# Reading a nanobody's interface with a Fokinia epimerase

The starting design is a 115-residue nanobody (VHH) that sits against a mostly helical surface of D-erythro-7,8-dihydroneopterin triphosphate 2'-epimerase from Fokinia. All structures and binding outcomes here are computed predictions, and none comes from an experiment.

Target sequence, possibly one domain of the enzyme: MGLSDFSTAILRISQLALLVHLGCSKEERQFKQEVWIDVSLEFSTLPNACLDDRISSCVCYKSLCDKILLFAEKASFNTIERLAYAIYEIITDYIIKSSENPFKHAIEVDIHKKNTPTTAIREGAFFKLRINNDVNVFDTL

Starting nanobody: QVQLQESGGGLVQAGGSLRLSCAVSGISVSDLQVYWYRQAPGKQRELVAIIYIFADPNYADSAKGRFTISRDNTKNTVYLQMDNLKPEDTAVYYCNARNVSGRYWGQGTQVTVSS

Computed backbone of the complex, before any changes:
Amino acid sequence: MGLSDFSTAILRISQLALLVHLGCSKEERQFKQEVWIDVSLEFSTLPNACLDDRISSCVCYKSLCDKILLFAEKASFNTIERLAYAIYEIITDYIIKSSENPFKHAIEVDIHKKNTPTTAIREGAFFKLRINNDVNVFDTL
Amino acid sequence: QVQLQESGGGLVQAGGSLRLSCAVSGISVSDLQVYWYRQAPGKQRELVAIIYIFADPNYADSAKGRFTISRDNTKNTVYLQMDNLKPEDTAVYYCNARNVSGRYWGQGTQVTVSS
């Protein structure tokens, strides 16, 4: 890639279905409910898989999704905001473990809670969390 | 104002143990991701261990099996227990904490492991 024109690359995982204990009341949290999440990983450097077509040169989204699903099996939260932050941590940890040279990236988690405590909300509630991970956090002061 | 203060460094013989502390004021450690870094003379700083709010702790390969990061909410402190220390563990150790609002650094504590 030359110096002039690369901006970003994005890997998006759309509508990953999680079964979680979620809600403000004990009754709502008693049984798992299905929520959908979208995850976006934005990279500031061109992923090498764009050039070399190797699975080892990119984020393995199946492995990432498996870790998110495993976390969700045991999760119980009052709010979609707290769930989003927890998922952000799982993604961050995955990237750190999967990369010998962590790179600057942004993580976006968008949670769609379809079942809300009031029927007046017709399409459910959404919460989106976007956090930038500077490579300097992982390597330097 | 959030402040981090490392302590627990010092001189220890190879094979020995030290426990580093990162005392936090101004915010609860239960709301922070906390990182331990180290920097040896002439080397780049490297990540040693991470304690997350929700995910399990993560360790650099050089620390796995020897170091344990932990959190004590009643003392508002994060610890790095370092066992079976080696001369190559000699470095200044820094704690760094993060939440969605910002990043916070300590001043560092020296660990010296003699052979």

Numbering runs sequentially along each chain rather than by an antibody scheme, and every replacement is in the nanobody.

In the CDR2 loop, the backbone of Ile53, Phe54 and Ala55 hydrogen-bonds to the target's Glu89, as does Gln33 from CDR1. Phe54 lies against the target's Phe77, Arg82 and Ala86, while Tyr52 and Asn58 meet the target's Asp93. In CDR3, Val100 rests on the target's Tyr85, and Arg98 hydrogen-bonds to the target's Tyr88, Asn132 and Asn133. Framework residues Arg45 and Trp105 touch the target's Leu141.

Each design is built on, and compared with, the current lead, which at first is this starting nanobody.

## Tyr52 to Lys and Asn58 to Phe

How does the design fare with these two CDR2 replacements?

Result: The pair is predicted to destabilize the complex greatly and is dropped. Tyr52 lies against the target's Glu89 and Asp93, and Asn58 hydrogen-bonds to Asp93 and touches the target's Lys97. The variant has no reliable placement. Lysine might seem suited to acidic neighbors, but it lacks a flat ring, and phenylalanine cannot make asparagine's hydrogen bond. Either loss could matter.

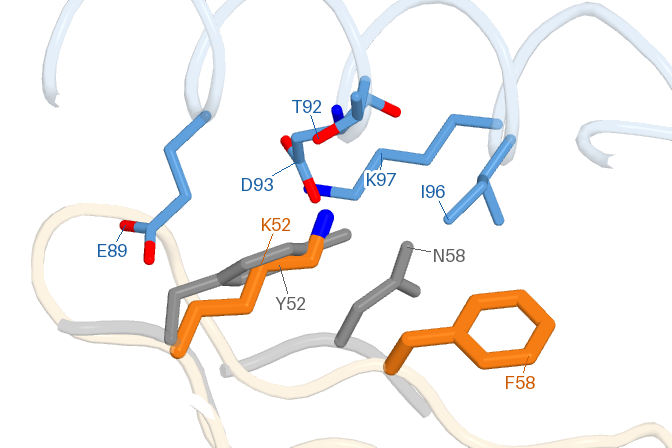
Tyr52 to Lys and Asn58 to Phe near the target's Glu89, Asp93 and Lys97, with old side chains gray, new ones orange and target residues blue. Throughout, dashed lines are the polar contacts of just the one model drawn; the text counts only contacts that most of the models share.

## Arg103 to His

What does histidine do at this CDR3 position?

Result: Predicted stability is essentially unchanged, so the current lead stays. Arg103 only grazes the target's Asn132, Asp134 and Val137, and histidine just brushes Asp134. With so little contact, the long, charged side chain probably contributes little.

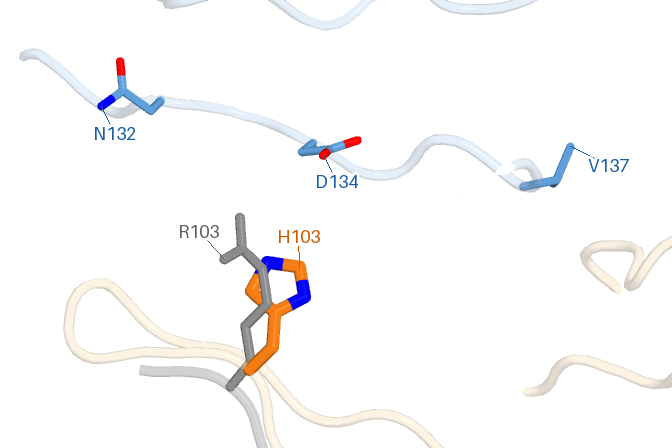
Arg103 to His beside the target's Asn132, Asp134 and Val137.

## Val100 to Pro

What follows from placing proline in CDR3?

Result: Proline is predicted to stabilize the complex, and this design becomes the current lead. Both residues rest on the target's Tyr85, and Ile53 loses its nonpolar contact with the target's Glu89, so the contacts do not explain the gain. Proline restricts the backbone and may hold the loop in a useful shape.

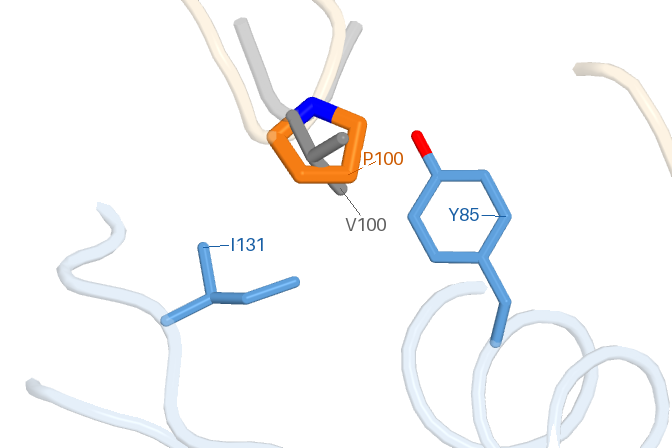
Val100 to Pro with the target's Tyr85 and Ile131.

## Tyr52 to Ile

How does a branched aliphatic side chain compare with this CDR2 tyrosine?

Result: A large destabilization is predicted, and Tyr52 is retained. In the current lead, it lies along the target's Glu89 and Asp93 and hydrogen-bonds to Asp93. With isoleucine, the nanobody finds no dependable position. Hydrophobicity alone seems insufficient here, perhaps because isoleucine lacks the ring's reach and broad face.

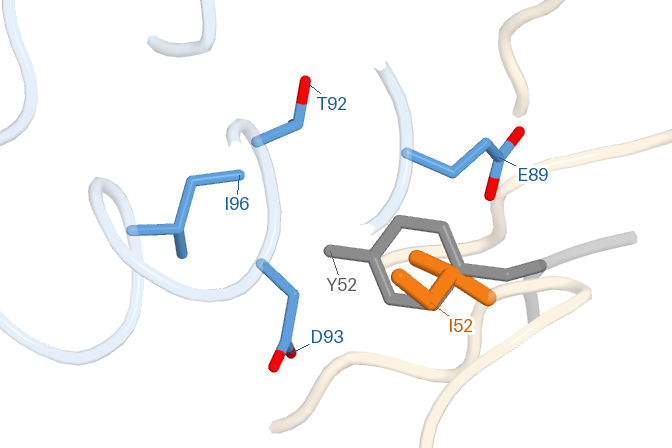
Tyr52 to Ile near the target's Glu89, Thr92, Asp93 and Ile96.

## Arg98 to Asn

What happens when this CDR3 arginine becomes shorter and neutral?

Result: The replacement is predicted to destabilize the complex severely and is set aside. In the current lead, Arg98 hydrogen-bonds to the backbone of the target's Asp134, whereas the variant's placement is uncertain. Asparagine can also donate hydrogen bonds, but it may be too short to span the gap.

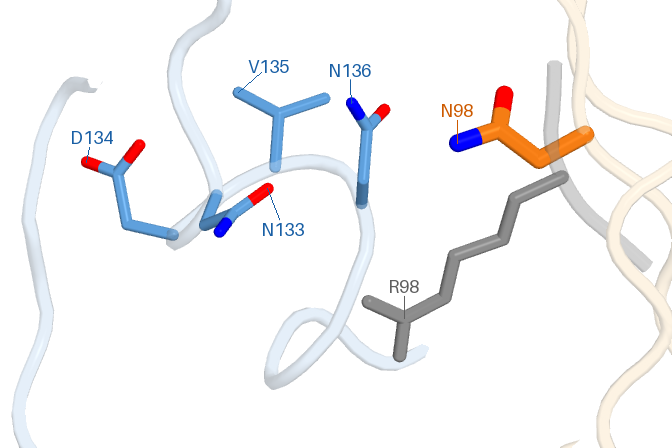
Arg98 to Asn beside the target's Asn133, Asp134 and Val135.

## Tyr35 to Glu, Tyr52 to Leu, Phe54 to Trp and Arg103 to Trp

How does the complex respond to replacements across all three CDRs?

Result: Together they are predicted to destabilize it sharply, and none is kept. In the current lead, Tyr35 grazes the target's Val135, Arg103 hydrogen-bonds to the backbone of the target's Asp134, and Tyr52 and Phe54 both cover the target's Glu89. No trustworthy arrangement emerges for the variant. Losing the ring at 52 is a plausible cause, given the isoleucine result, but is not isolated.

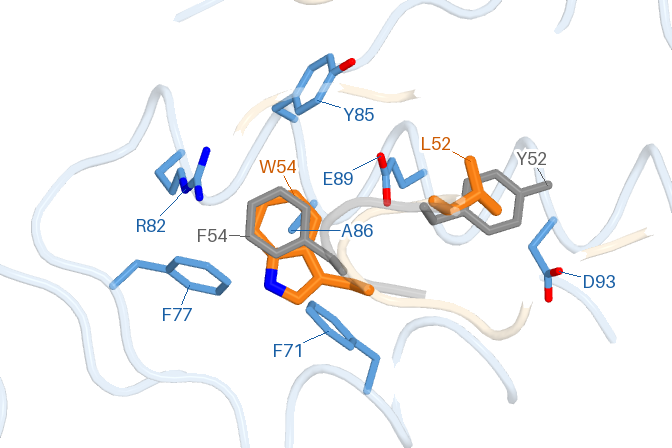
Phe54 to Trp and Tyr52 to Leu near the target's Phe77, Arg82, Glu89 and Asp93.

## Phe54 to Gln

What is the effect of a polar amide at this CDR2 position?

Result: Glutamine is predicted to destabilize the complex markedly, so Phe54 remains. Its ring nestles among the target's Phe77, Arg82, Tyr85, Ala86 and Glu89, and the variant cannot be positioned with confidence. Those rings, the alanine methyl and the carbon stems of the charged residues probably form a nonpolar patch that suits an amide poorly.

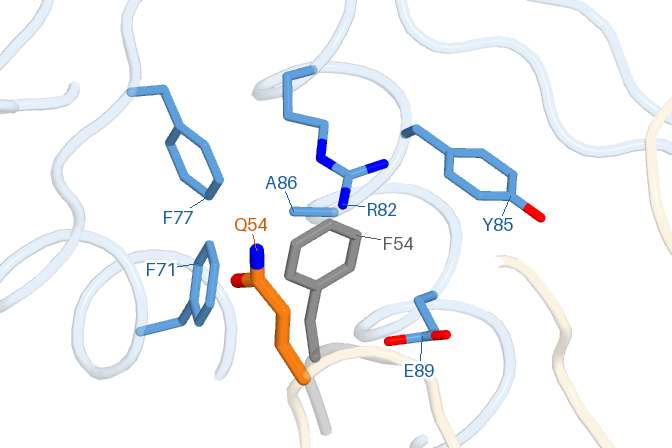
Phe54 to Gln, with the variant laid onto the earlier design's pose, among the target's Phe77, Arg82, Tyr85, Ala86 and Glu89.

## Asn99 to Ile

What does a hydrophobic replacement do here in CDR3?

Result: The complex is predicted to be strongly destabilized, and the current lead stands. Asn99 only skims the target's Tyr85, and isoleucine makes no consistent target contact. Elsewhere, Asp31 gains a salt bridge to the target's Arg82, Ile53 regains contact with the target's Glu89, and Arg98 bonds to the backbone of the target's Asn132. These contacts do not account for the loss, so asparagine may help shape the loop.

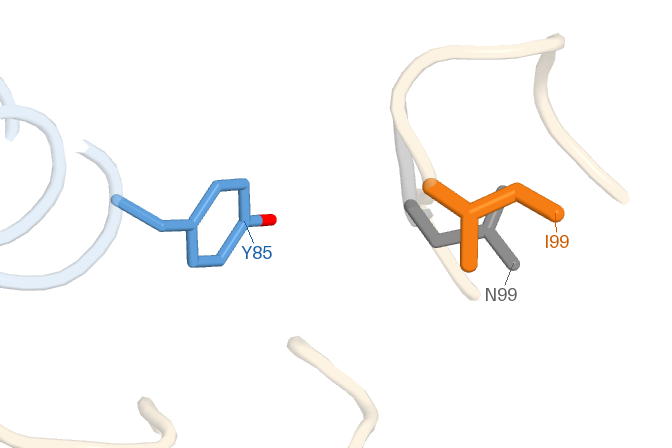
Asn99 to Ile near the target's Tyr85.

## Tyr35 to Ile, Tyr52 to Lys, Phe54 to His and Arg98 to Met

What do these four CDR replacements do together?

Result: They are predicted to destabilize the complex heavily and are discarded. The variant has no credible docking position. It gives up the Tyr52 ring beside the target's Asp93, puts a more polar ring by the target's Phe77, and removes the arginine that bonds to the backbone of the target's Asp134. Tyr35 has little contact to lose, but no single cause can be assigned.

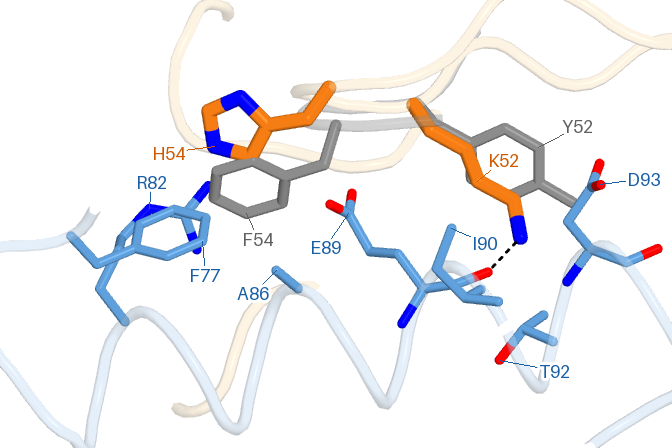
Tyr52 to Lys and Phe54 to His near the target's Phe77, Arg82, Glu89 and Asp93.

## Ile53 to Val, Phe54 to Leu, Arg98 to His and Arg103 to Ser

How does this combination in CDR2 and CDR3 fare?

Result: The prediction is a major destabilization, leaving the current lead in place. Ile53 and Phe54 cover the target's Tyr85, and both arginines hydrogen-bond to the backbone of the target's Asp134. The variant's position is unresolved. Shortening Arg98 may be responsible, as with asparagine, so this design says little about valine or leucine individually.

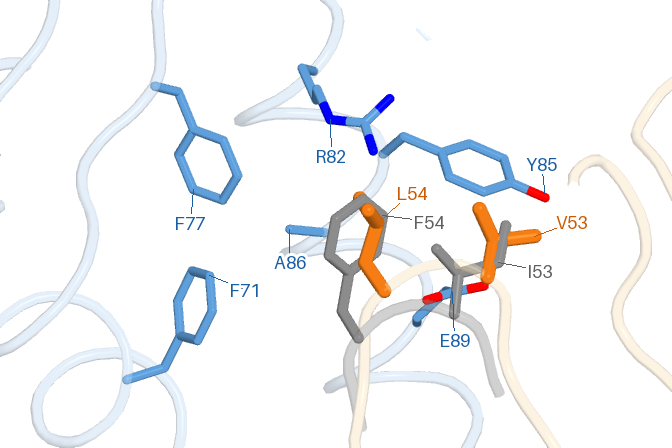
Phe54 to Leu and Ile53 to Val by the target's Phe77, Arg82, Tyr85 and Glu89.

## Tyr52 to Phe and Ala55 to Ile

What comes of removing a hydroxyl and enlarging an alanine in CDR2?

Result: This pair is predicted to stabilize the complex greatly, making it the current lead. Phe52 gives up the hydrogen bond to the target's Asp93 but still lies against Glu89 and Asp93, and adds the target's Thr92. Ala55 offers only a backbone hydrogen bond to Glu89, whereas Ile55 fits against the target's Phe71, Glu89, Ile90 and Asp93. Framework Leu47 also reaches the target's Ile96, while Asn58 stops resting on the target's Lys97.

Isoleucine probably fills nonpolar space that alanine leaves open, and the tyrosine hydroxyl appears dispensable. Neither replacement is tested alone, so they share the credit.

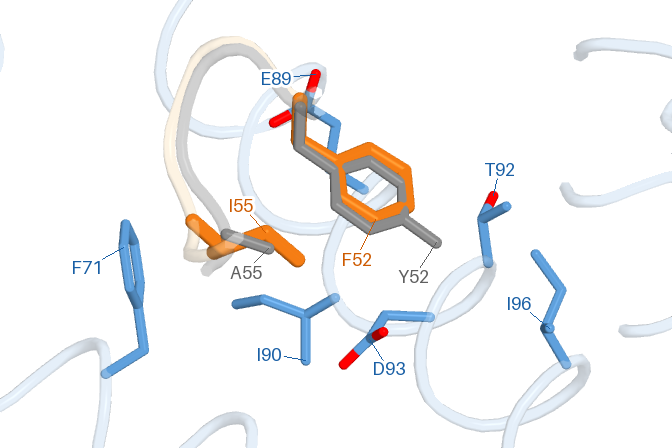
Tyr52 to Phe and Ala55 to Ile with the target's Phe71, Glu89, Ile90, Thr92 and Asp93.

## Tyr35 to Gln and Phe54 to Trp

What happens with an amide in CDR1 and a larger ring in CDR2?

Result: These replacements are predicted to destabilize the complex substantially and are not adopted. Tyr35 now rests on the target's Val135, which glutamine hardly reaches. Trp54 keeps the backbone hydrogen bond to the target's Glu89 but no longer presses against Tyr85 or Glu89. Gln33 also loses its nonpolar contact with Glu89, and Ile55 leaves the target's Phe71. Leu47 and Asn58 gain contacts with the target's Phe103 and Lys97, respectively. Tryptophan's bulk may displace CDR2, though Gln35 could contribute to the loss.

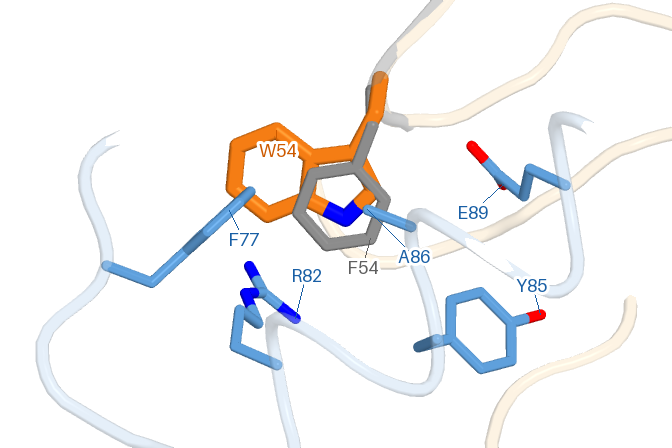
Phe54 to Trp among the target's Phe77, Arg82, Tyr85, Ala86 and Glu89.

## Phe52 to Ile, Ile53 to Met, Pro100 to Asn and Arg103 to Thr

What is the outcome of two replacements each in CDR2 and CDR3?

Result: A steep destabilization is predicted, and all four are dropped. No convincing placement remains. The design loses the ring lying on the target's Glu89, Thr92 and Asp93, and alters Ile53 and Pro100, which both rest on the target's Tyr85. Arg103 makes only glancing contacts. Isoleucine at 52 is a likely contributor, given its earlier effect alone.

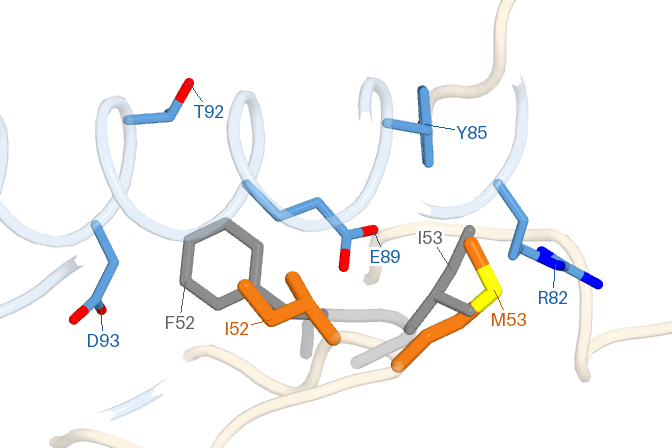
Ile53 to Met and Phe52 to Ile near the target's Tyr85, Glu89, Thr92 and Asp93.

## Ile53 to Val

What does trimming one carbon from this CDR2 side chain do?

Result: Valine is predicted to leave stability about the same, and the current lead keeps Ile53. The backbone hydrogen bond to the target's Glu89 survives. Contact with the target's Tyr85 is lost, while Asp31 gains a salt bridge to the target's Arg82. These changes may offset each other, or the backbone may simply matter more than the extra carbon.

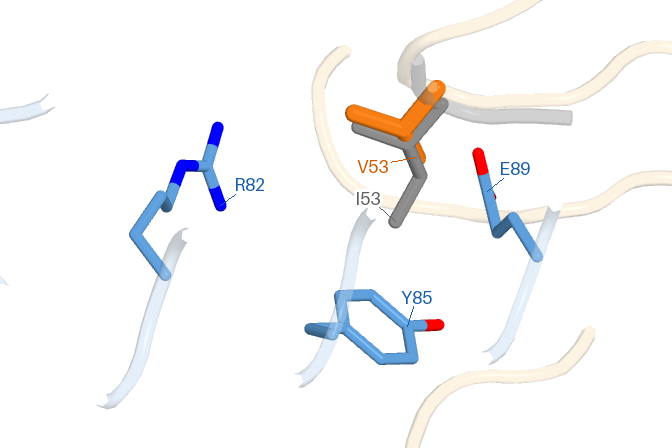
Ile53 to Val beside the target's Arg82, Tyr85 and Glu89.

## Ile53 to Val, Phe54 to Val, Asn58 to Ser and Arg103 to Gln

How does the design fare with four smaller side chains?

Result: The combination is predicted to stabilize the complex, and it becomes the current lead. Val53 retains the target's Tyr85, and Val54 meets the same target residues as phenylalanine. Both keep their backbone hydrogen bonds to the target's Glu89. Ser58 hydrogen-bonds to the target's Lys97 as well as Asp93, while Gln103 just grazes the target's Val137.

Ile55 trades contact with Asp93 for the target's Ala86 and a backbone hydrogen bond to Glu89. Tyr35 reaches the target's Ile96, and Pro100 leaves Tyr85. Smaller side chains may let CDR2 settle more snugly, but no single replacement can be credited.

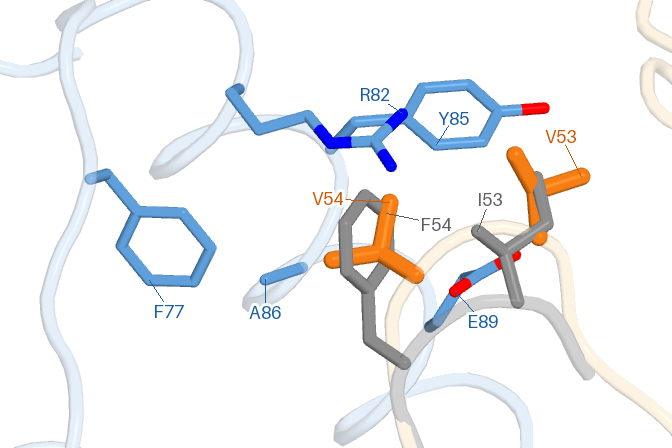
Phe54 to Val and Ile53 to Val against the target's Phe77, Arg82, Tyr85, Ala86 and Glu89.

## What this target wants from a binder

The best design overall carries Phe52, Val53, Val54, Ile55, Ser58, Pro100 and Gln103. It is predicted to form a far more stable complex than the starting nanobody, with a confidently modelled interface.

Final sequence: QVQLQESGGGLVQAGGSLRLSCAVSGISVSDLQVYWYRQAPGKQRELVAIIFVVIDPSYADSAKGRFTISRDNTKNTVYLQMDNLKPEDTAVYYCNARNPSGQYWGQGTQVTVSS

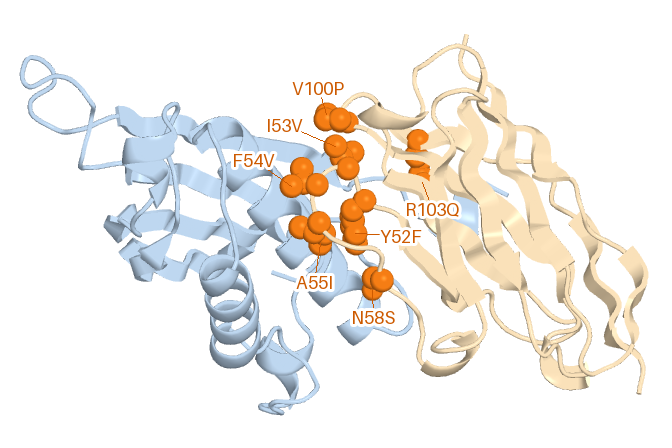
The whole final complex, with the target pale blue, the nanobody pale orange and side chains that differ from the start as orange spheres.

The predictions favor an interface carried by CDR2, with the backbone of positions 53 to 55, helped by Gln33, hydrogen-bonding to the target's helical Glu89. Around that anchor they favor an aromatic ring at 52, valine or isoleucine at 53, and a nonpolar side chain at 54, where valine suffices in the final combination. Isoleucine at 55 covers the target's Phe71 and Ile90, and a small polar residue at 58 links the target's Asp93 and Lys97.

In CDR3, the predictions favor proline at 100, which ends up against the target's Ile131. They also favor keeping Arg98 and Asn99, although neither is a prominent contact in the final model. Position 103 appears tolerant.

The modelled outcomes argue against isoleucine at 52 or 99, glutamine at 54 and asparagine at 98. Lysine or leucine at 52 and tryptophan at 54 also look unfavorable, though they appear only alongside other replacements.